# Mutations of a helical minibinder against a HEPN family nuclease

A phenylalanine projecting from a helix of the target, a HEPN family nuclease, was the landmark of the binding site. Both helices of the starting design, a 72-residue minibinder, rested against it, and the surrounding surface mixed hydrophobic side chains with polar ones.

Target sequence: MEYKNFDIDFIERTLSIIQQYDELHLDNRKYEVTLMINSLLGIIVFPKEKNISYIPNDKINESLNESIGLTQSDINPKIKTVKELINKLRNSISHFDFETKSNTITSEIEKIIFYDKNIYVADFHIKELKLFIEYIASNTINNIKLYK

Starting binder sequence: HPLSPEEQERERRKKREIDRLLEEHNRLSNRLAALLRRVRDGRGNERVFRRMEEIQDQMARVLARMARVQEQ

The two are predicted to dock like this:
Amino acid sequence: MEYKNFDIDFIERTLSIIQQYDELHLDNRKYEVTLMINSLLGIIVFPKEKNISYIPNDKINESLNESIGLTQSDINPKIKTVKELINKLRNSISHFDFETKSNTITSEIEKIIFYDKNIYVADFHIKELKLFIEYIASNTINNIKLYK
Amino acid sequence: HPLSPEEQERERRKKREIDRLLEEHNRLSNRLAALLRRVRDGRGNERVFRRMEEIQDQMARVLARMARVQEQ
């Protein structure tokens, strides 16, 4: 057995959990950040250990960023494709090589900055990290459905 | 427009229960992440995947309970 669509089911449940969490309108940025980071990890490494082959390989440019909704986030310009970005994010998250940055006025966590072996990868505004997760998840699901 | 003493106590109880459930949800999320790291390291198997599914089910149930508490 492969997992009888377990990979699609796991990713869909991940998105459902994010949506459920959002609907509660909880006021805890630390736990929200934890959920987003762990959700991203689950989308890019589960269910096949090497799910990277189904991850979109779009070129990173202004058109892609606009279509996802990335307006307050930044990606290291040396990273040219989404697949390359995901590889570096996987390493970053797996080795806890990221930090949070708070808004200087409100003191609330506003951005997450990712590094891979101390080399800058990307910074995501928290709201935009959710949009990025949704983009990766939906495209990965589509690719799995096309090739299974 | 202040709440009555009884309404204030109800809201405090709801907040404490939400905080407790949120802490449980966060703990489950971190346990799931630990299993995901095992999968990344090539140590995934059917038992690990079943456990991950069970944790996701638990997380969803905790969130559902939070929703019911908010409606009290």

All structures and effects on binding were computed rather than measured. Each variant was made from the best binder so far, the incumbent, and its mutations were carried forward only if predicted binding improved.

## Alanine 67 to leucine

Carrying alanine 67 to leucine, the binder formed a predicted interaction that roughly matched the incumbent's. Ala67, on the second helix, only grazed the target's Leu24, whereas leucine packed against it. The added hydrophobic contact brought no evident benefit, and alanine was kept.

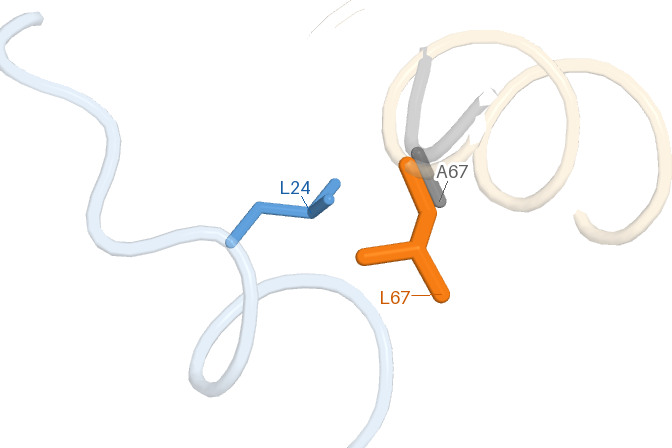
Alanine 67 to leucine, with the old side chain in gray, the new one in orange and the target's Leu24 in blue. Dashes in these pictures mark polar contacts in a single prediction; some don't hold up in repeat predictions, and the text doesn't count them.

## Glutamine 70 to tyrosine

The glutamine 70 to tyrosine variant was set against the incumbent, and its computed binding was inferior. Near the end of the second helix, Gln70 formed a hydrogen bond to the backbone of the target's Leu24. Tyrosine instead lay against target residues Leu24 and Leu26, packing that apparently did not repay the lost bond.

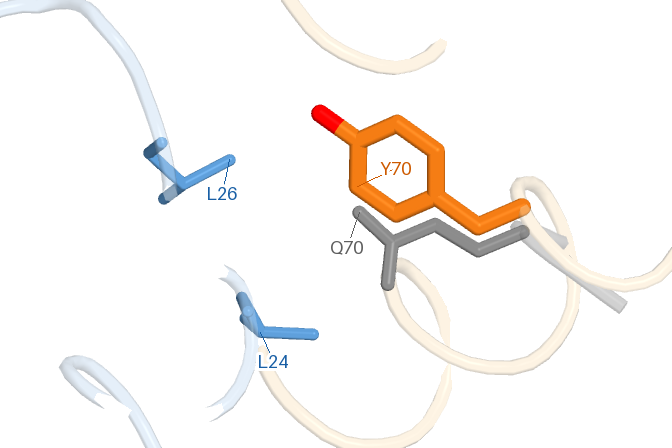
Glutamine 70 to tyrosine, beside the target's Leu24 and Leu26.

## Leucine 36 to methionine

Changing leucine 36 to methionine left the design a far weaker predicted binder. From the first helix, Leu36 occupied a hydrophobic patch formed by the target's Phe10, Leu41, Gly42, Val45 and Phe46. The variant could not be placed reliably on the target. Methionine is also nonpolar, so its longer, unbranched shape was the likelier difficulty.

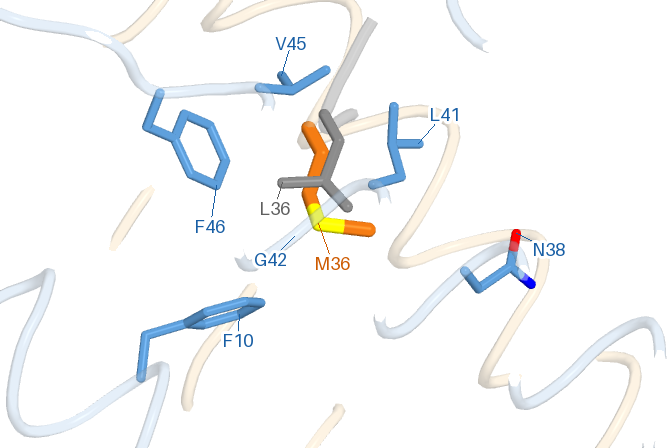
Leucine 36 to methionine, among the target's Phe10, Leu41, Gly42, Val45 and Phe46.

## Methionine 59 to tyrosine

Bearing the methionine 59 to tyrosine mutation, the binder was predicted to bind much less strongly. Met59, midway along the second helix, rested on the target's Ile17. No dependable complex emerged with tyrosine, whose rigid ring and polar hydroxyl may have suited this aliphatic contact poorly.

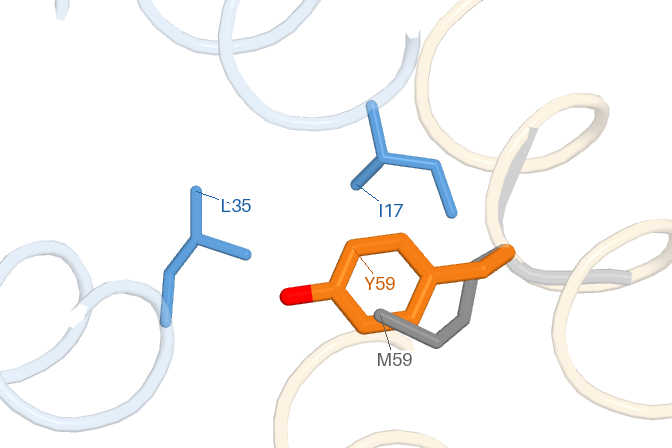
Methionine 59 to tyrosine, with the target's Ile17 and Leu35.

## Glutamine 56 to arginine and alanine 64 to isoleucine

Relative to the incumbent, glutamine 56 to arginine with alanine 64 to isoleucine seemed to strongly disfavor modelled complex formation. On the second helix, Gln56 lay against the target's Phe10, Arg13 and Ile17 and hydrogen-bonded to Thr14 and the Phe10 backbone. Ala64 scarcely reached the target's Gln20.

The variant's binding mode was uncertain. Arginine may have broken the amide's hydrogen bonds while bringing positive charge near the target's Arg13, but its effect could not be separated from that of isoleucine.

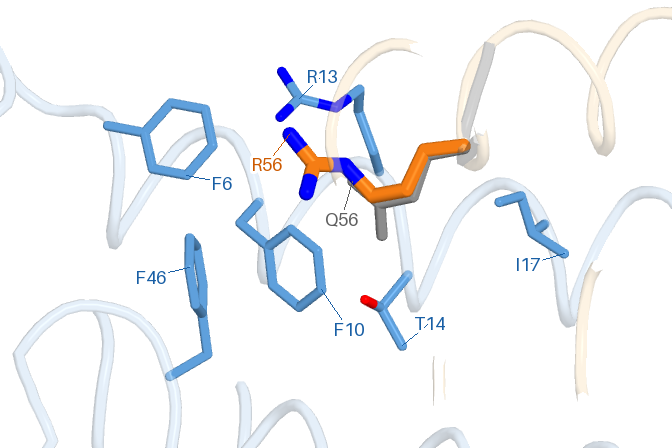
Glutamine 56 to arginine, superposed on the earlier design's pose, with target residues including Phe10, Arg13, Thr14 and Ile17.

## Serine 29 to leucine

Carrying serine 29 to leucine, the binder formed a much weaker predicted interaction than the incumbent. Ser29, on the first helix, hydrogen-bonded to the target's Asn38 through both side chain and backbone. Leucine exchanged these bonds for packing against target residues Thr34, Leu35 and Asn38.

The losses spread along the helix: the binder's Asn30 and Ala33 gave up their contacts with Asn38, and its Leu22 left the target's Tyr21. A small polar residue probably allowed a close approach that leucine obstructed.

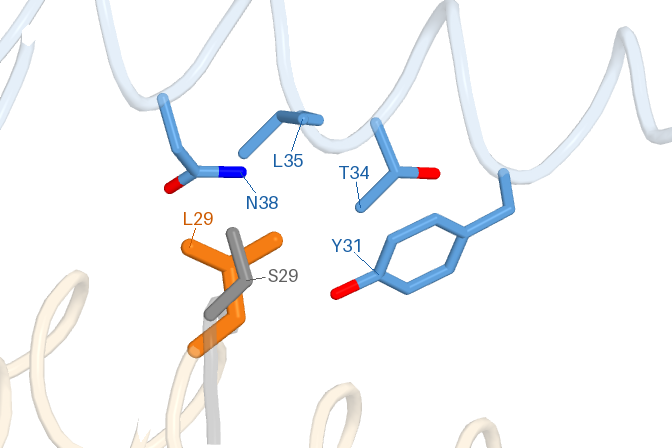
Serine 29 to leucine, with the target's Tyr31, Thr34, Leu35 and Asn38.

## Methionine 59 to asparagine

When the methionine 59 to asparagine variant was set against the incumbent, its computed binding was far inferior. Methionine's contact with the target's Ile17 gave way to an unresolved interface. Since both a short amide and a large aromatic ring had fared badly, the position appeared to prefer a flexible, nonpolar chain.

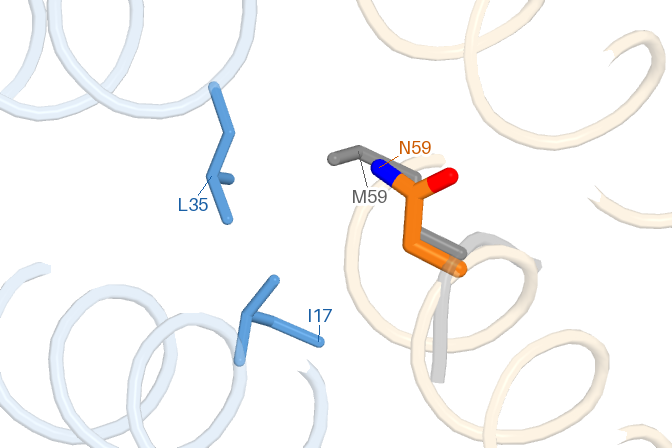
Methionine 59 to asparagine, with the target's Ile17 and Leu35.

## Alanine 60 to phenylalanine

Mutating alanine 60 to phenylalanine left the design a weaker predicted binder. The backbone of Ala60, on the second helix, hydrogen-bonded to the target's Gln20. The variant docked differently, with phenylalanine against target residues Ile37, Asn38, Leu41, Ile93 and Phe96. These contacts belonged to a rearranged complex, which suggested that the original arrangement did not readily accommodate the ring.

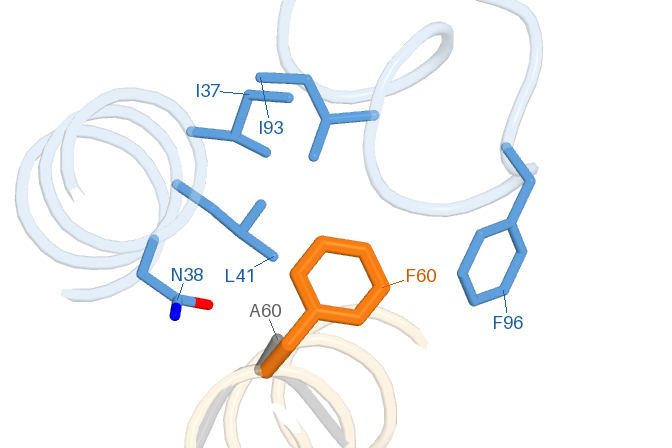
Alanine 60 to phenylalanine, with the old binder superposed on the new pose beside the target's Ile37, Asn38, Leu41, Ile93 and Phe96.

## Isoleucine 18 to leucine and histidine 25 to tyrosine

Bearing isoleucine 18 to leucine and histidine 25 to tyrosine, the binder was expected to bind far less strongly. On the first helix, Ile18 brushed the target's Leu26, and His25 leaned on the target's Tyr21. The variant yielded no trustworthy arrangement. The larger tyrosine may have crowded the interface, although neither mutation was tested alone.

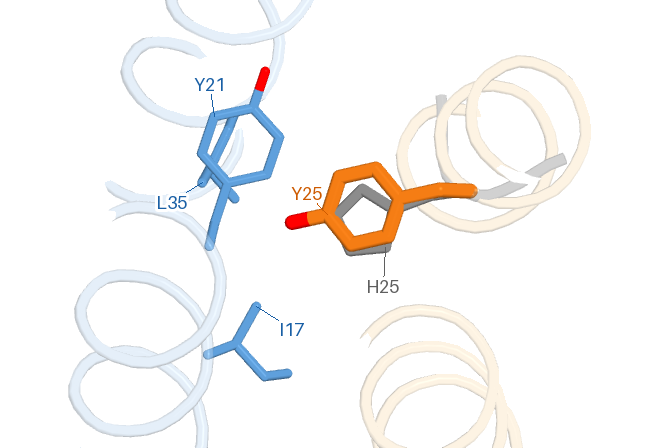
Histidine 25 to tyrosine, near the target's Ile17, Tyr21 and Leu35.

## Methionine 52 to glutamine

Relative to the incumbent, methionine 52 to glutamine was predicted to disfavor complex formation severely. Met52, on the second helix, nestled against the target's Phe10 and Phe46, while the variant's contacts could not be assigned. Glutamine is similar in length, so the cost of burying a polar amide against aromatic rings was a plausible cause.

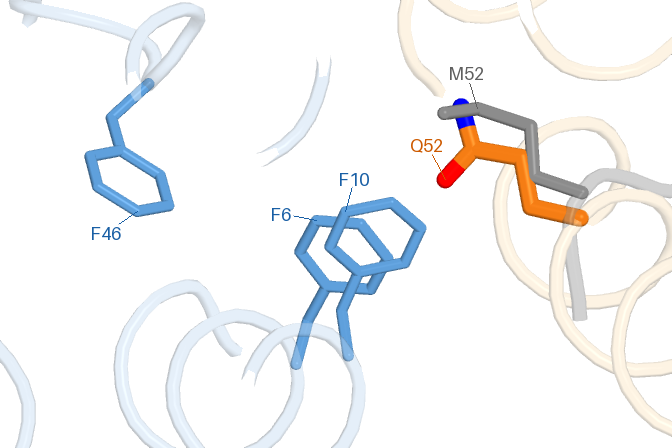
Methionine 52 to glutamine, with the target's Phe6, Phe10 and Phe46.

## Methionine 66 to asparagine

Carrying methionine 66 to asparagine, the binder formed a far weaker modelled interaction than the incumbent. Met66 packed against the target's Leu24 from late in the second helix, and no reliable complex was obtained without it. Asparagine was probably too short and polar to cover that leucine.

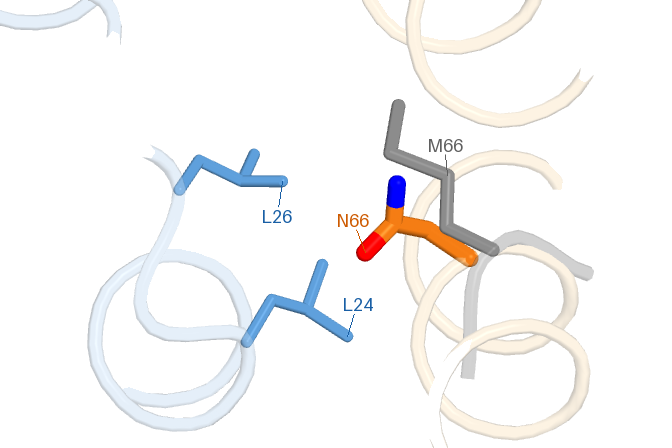
Methionine 66 to asparagine, superposed on the earlier design's pose, with the target's Leu24 and Leu26.

## Glycine 44 to asparagine

The glycine 44 to asparagine variant was compared with the incumbent, and its predicted binding was essentially indistinguishable. Gly44, in the loop between the helices, had no persistent partner, whereas asparagine hydrogen-bonded to the target's Glu49. Competition from water may have made this bond worth little, and glycine was retained.

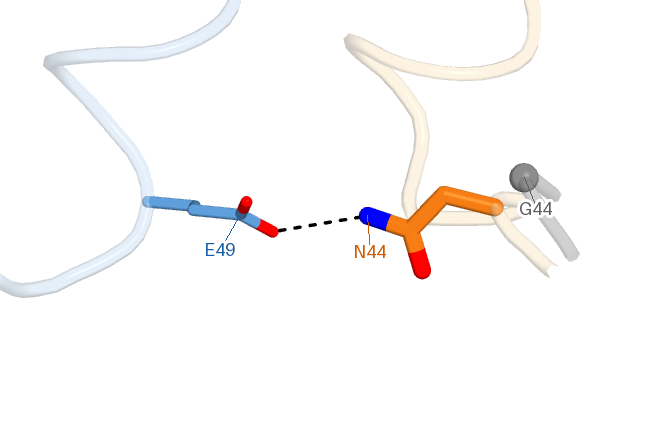
Glycine 44 to asparagine, beside the target's Glu49.

## Glutamine 56 to isoleucine

Changing glutamine 56 to isoleucine left the design a much weaker predicted binder. Isoleucine's side chain could not reproduce the hydrogen bonds to the target's Thr14 and Phe10 backbone, and the variant found no well-defined placement. Consistent with the earlier arginine variant, this single mutation suggested that glutamine's reach and neutral amide mattered here.

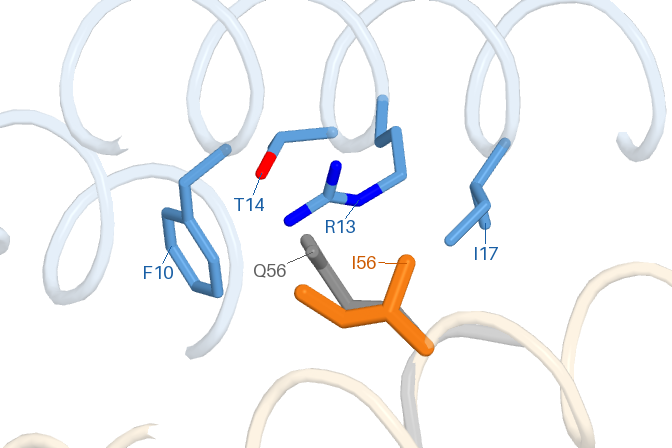
Glutamine 56 to isoleucine, superposed on the earlier design's pose, with the target's Phe10, Arg13, Thr14 and Ile17.

## Leucine 36 to isoleucine and phenylalanine 49 to tyrosine

Bearing leucine 36 to isoleucine and phenylalanine 49 to tyrosine, the binder was predicted to bind more strongly. Ile36 kept leucine's contacts with the target's Phe10, Leu41, Gly42 and Val45, though not Phe46. Early in the second helix, Tyr49 preserved packing against the target's Tyr3, Phe6 and Phe46 and also reached Met1.

Elsewhere, the binder's Glu23 gained a salt bridge with the target's Lys30 and packing against Tyr31, while binder residues Leu22 and Leu63 lost the target's Tyr21 and Leu24, respectively. These conservative mutations may have reseated the helices, but neither could be credited alone. Both entered the new incumbent.

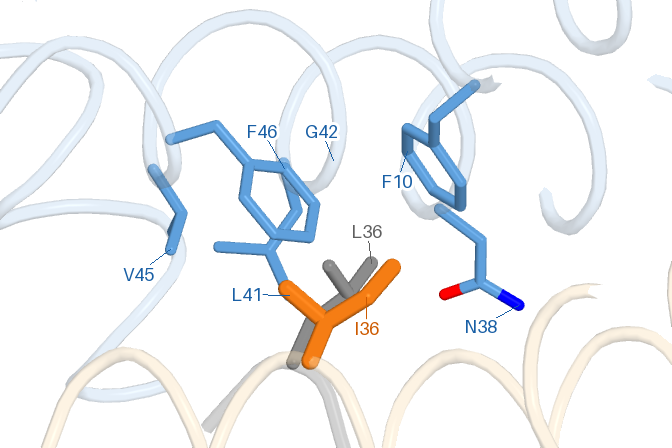
Leucine 36 to isoleucine, among the target's Phe10, Leu41, Gly42, Val45 and Phe46.

## Glutamate 46 to serine and leucine 63 to arginine

Relative to the incumbent, glutamate 46 to serine with leucine 63 to arginine seemed to leave modelled complex formation largely unaffected. On the second helix, serine gave up Glu46's contact with the target's Met1. Arg63 kept leucine's packing against target residues Ile17 and Gln20, traded Tyr21 for Leu24, and hydrogen-bonded to Gln20.

The binder's Asp19 and Leu22 gained contacts around the target's Asn28 and Tyr21. However, its Glu23 lost the salt bridge, and its Gln56 and Ala60 lost hydrogen bonds to the target's Phe10 backbone and Gln20, respectively. Gains and losses apparently cancelled, and neither mutation was kept.

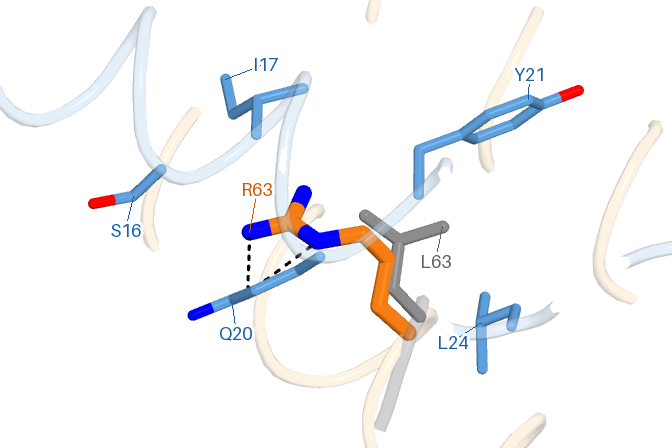
Leucine 63 to arginine, with the target's Ser16, Ile17, Gln20, Tyr21 and Leu24.

## Histidine 25 to arginine

Carrying histidine 25 to arginine, the binder formed a far weaker predicted interaction. In this incumbent His25 lay against the target's Leu35, but with arginine the interface was indeterminate. A compact, largely neutral ring may have fitted this nonpolar spot better than either a long cation or the tyrosine tried earlier.

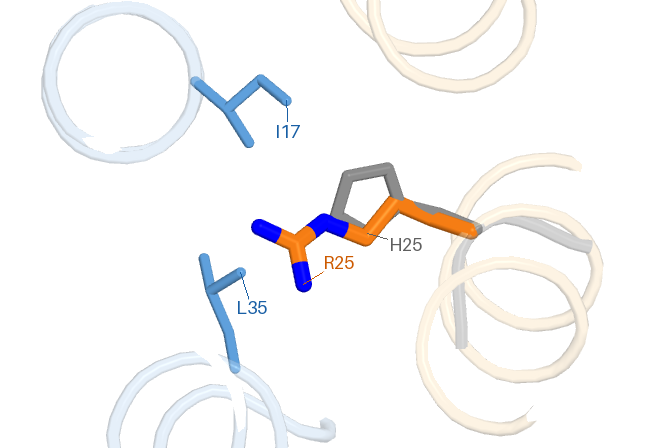
Histidine 25 to arginine, superposed on the earlier design's pose, with the target's Ile17 and Leu35.

## Isoleucine 36 to valine and leucine 63 to tyrosine

The variant combining isoleucine 36 to valine with leucine 63 to tyrosine was set against the incumbent, and its computed binding was far inferior. Ile36 had filled the patch around the target's Phe10, and Leu63 had touched target residues Ile17, Gln20 and Tyr21. The new contacts could not be established. Valine may have underfilled the patch, or tyrosine may have been too rigid where flexible arginine had fitted.

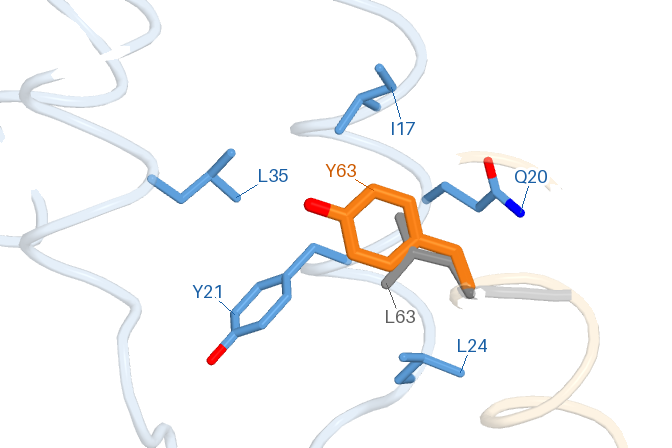
Leucine 63 to tyrosine, superposed on the earlier design's pose, with the target's Ile17, Gln20, Tyr21, Leu24 and Leu35.

## Arginine 40 to alanine

Mutating arginine 40 to alanine left the design a stronger predicted binder. Late in the first helix, Arg40 had packed against the target's Val45 and Ser94 and hydrogen-bonded to the latter. Alanine retained only the Val45 contact, while the binder's Glu23 gained a hydrogen bond to the target's Tyr31. The local contacts did not explain the improvement, although confining a long, charged side chain may have been costly. The mutation was kept.

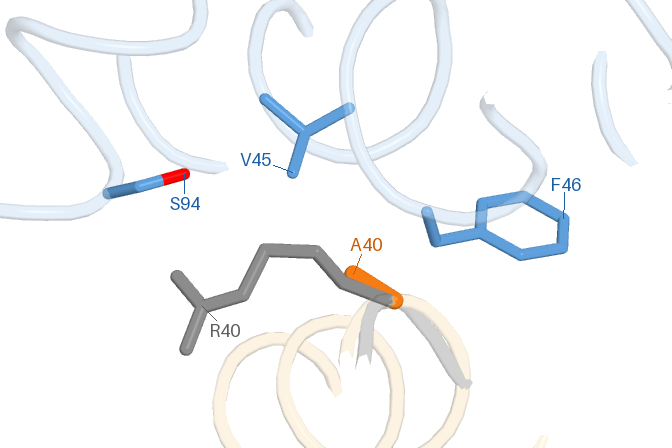
Arginine 40 to alanine, with the target's Val45, Phe46 and Ser94.

## The final design and the target's preferences

The best design combined leucine 36 to isoleucine, arginine 40 to alanine and phenylalanine 49 to tyrosine. It was predicted to bind far better than the starting design, and its interface was modelled with confidence.

Final binder sequence: HPLSPEEQERERRKKREIDRLLEEHNRLSNRLAALIRRVADGRGNERVYRRMEEIQDQMARVLARMARVQEQ

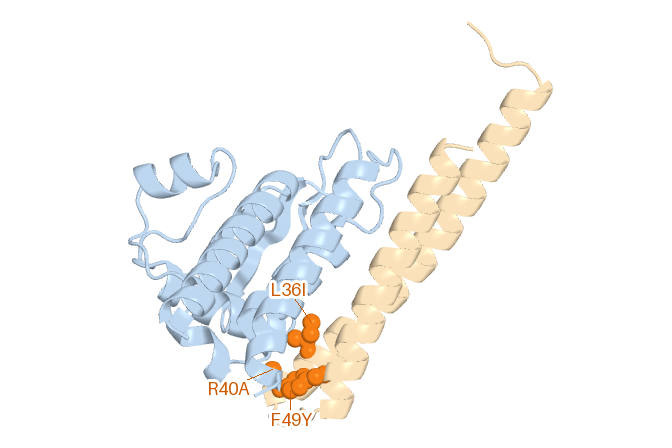
The final complex, with the target in pale blue, the binder in pale orange and side chains that differ from the start as orange spheres.

The predictions favored a hydrophobic core around the target's Phe10 and Phe46, supplied by isoleucine or leucine at binder position 36, an aromatic ring at 49 and methionine at 52. Ile36 with Tyr49 was the best pairing tried, and nearby position 40 did better with alanine than arginine. Flexible, nonpolar chains were preferred at 59 and 66, against the target's Ile17 and Leu24.

They also favored well-placed polar groups: Ser29 for the target's Asn38, Gln56 for its Thr14 and Phe10 backbone, and Gln70 for its Leu24 backbone. They disfavored trading these hydrogen bonds for packing, replacing the interface methionines with amides, and enlarging binder residues 25, 29, 59 or 60. Extra contacts from positions 44 and 67 offered no predicted advantage.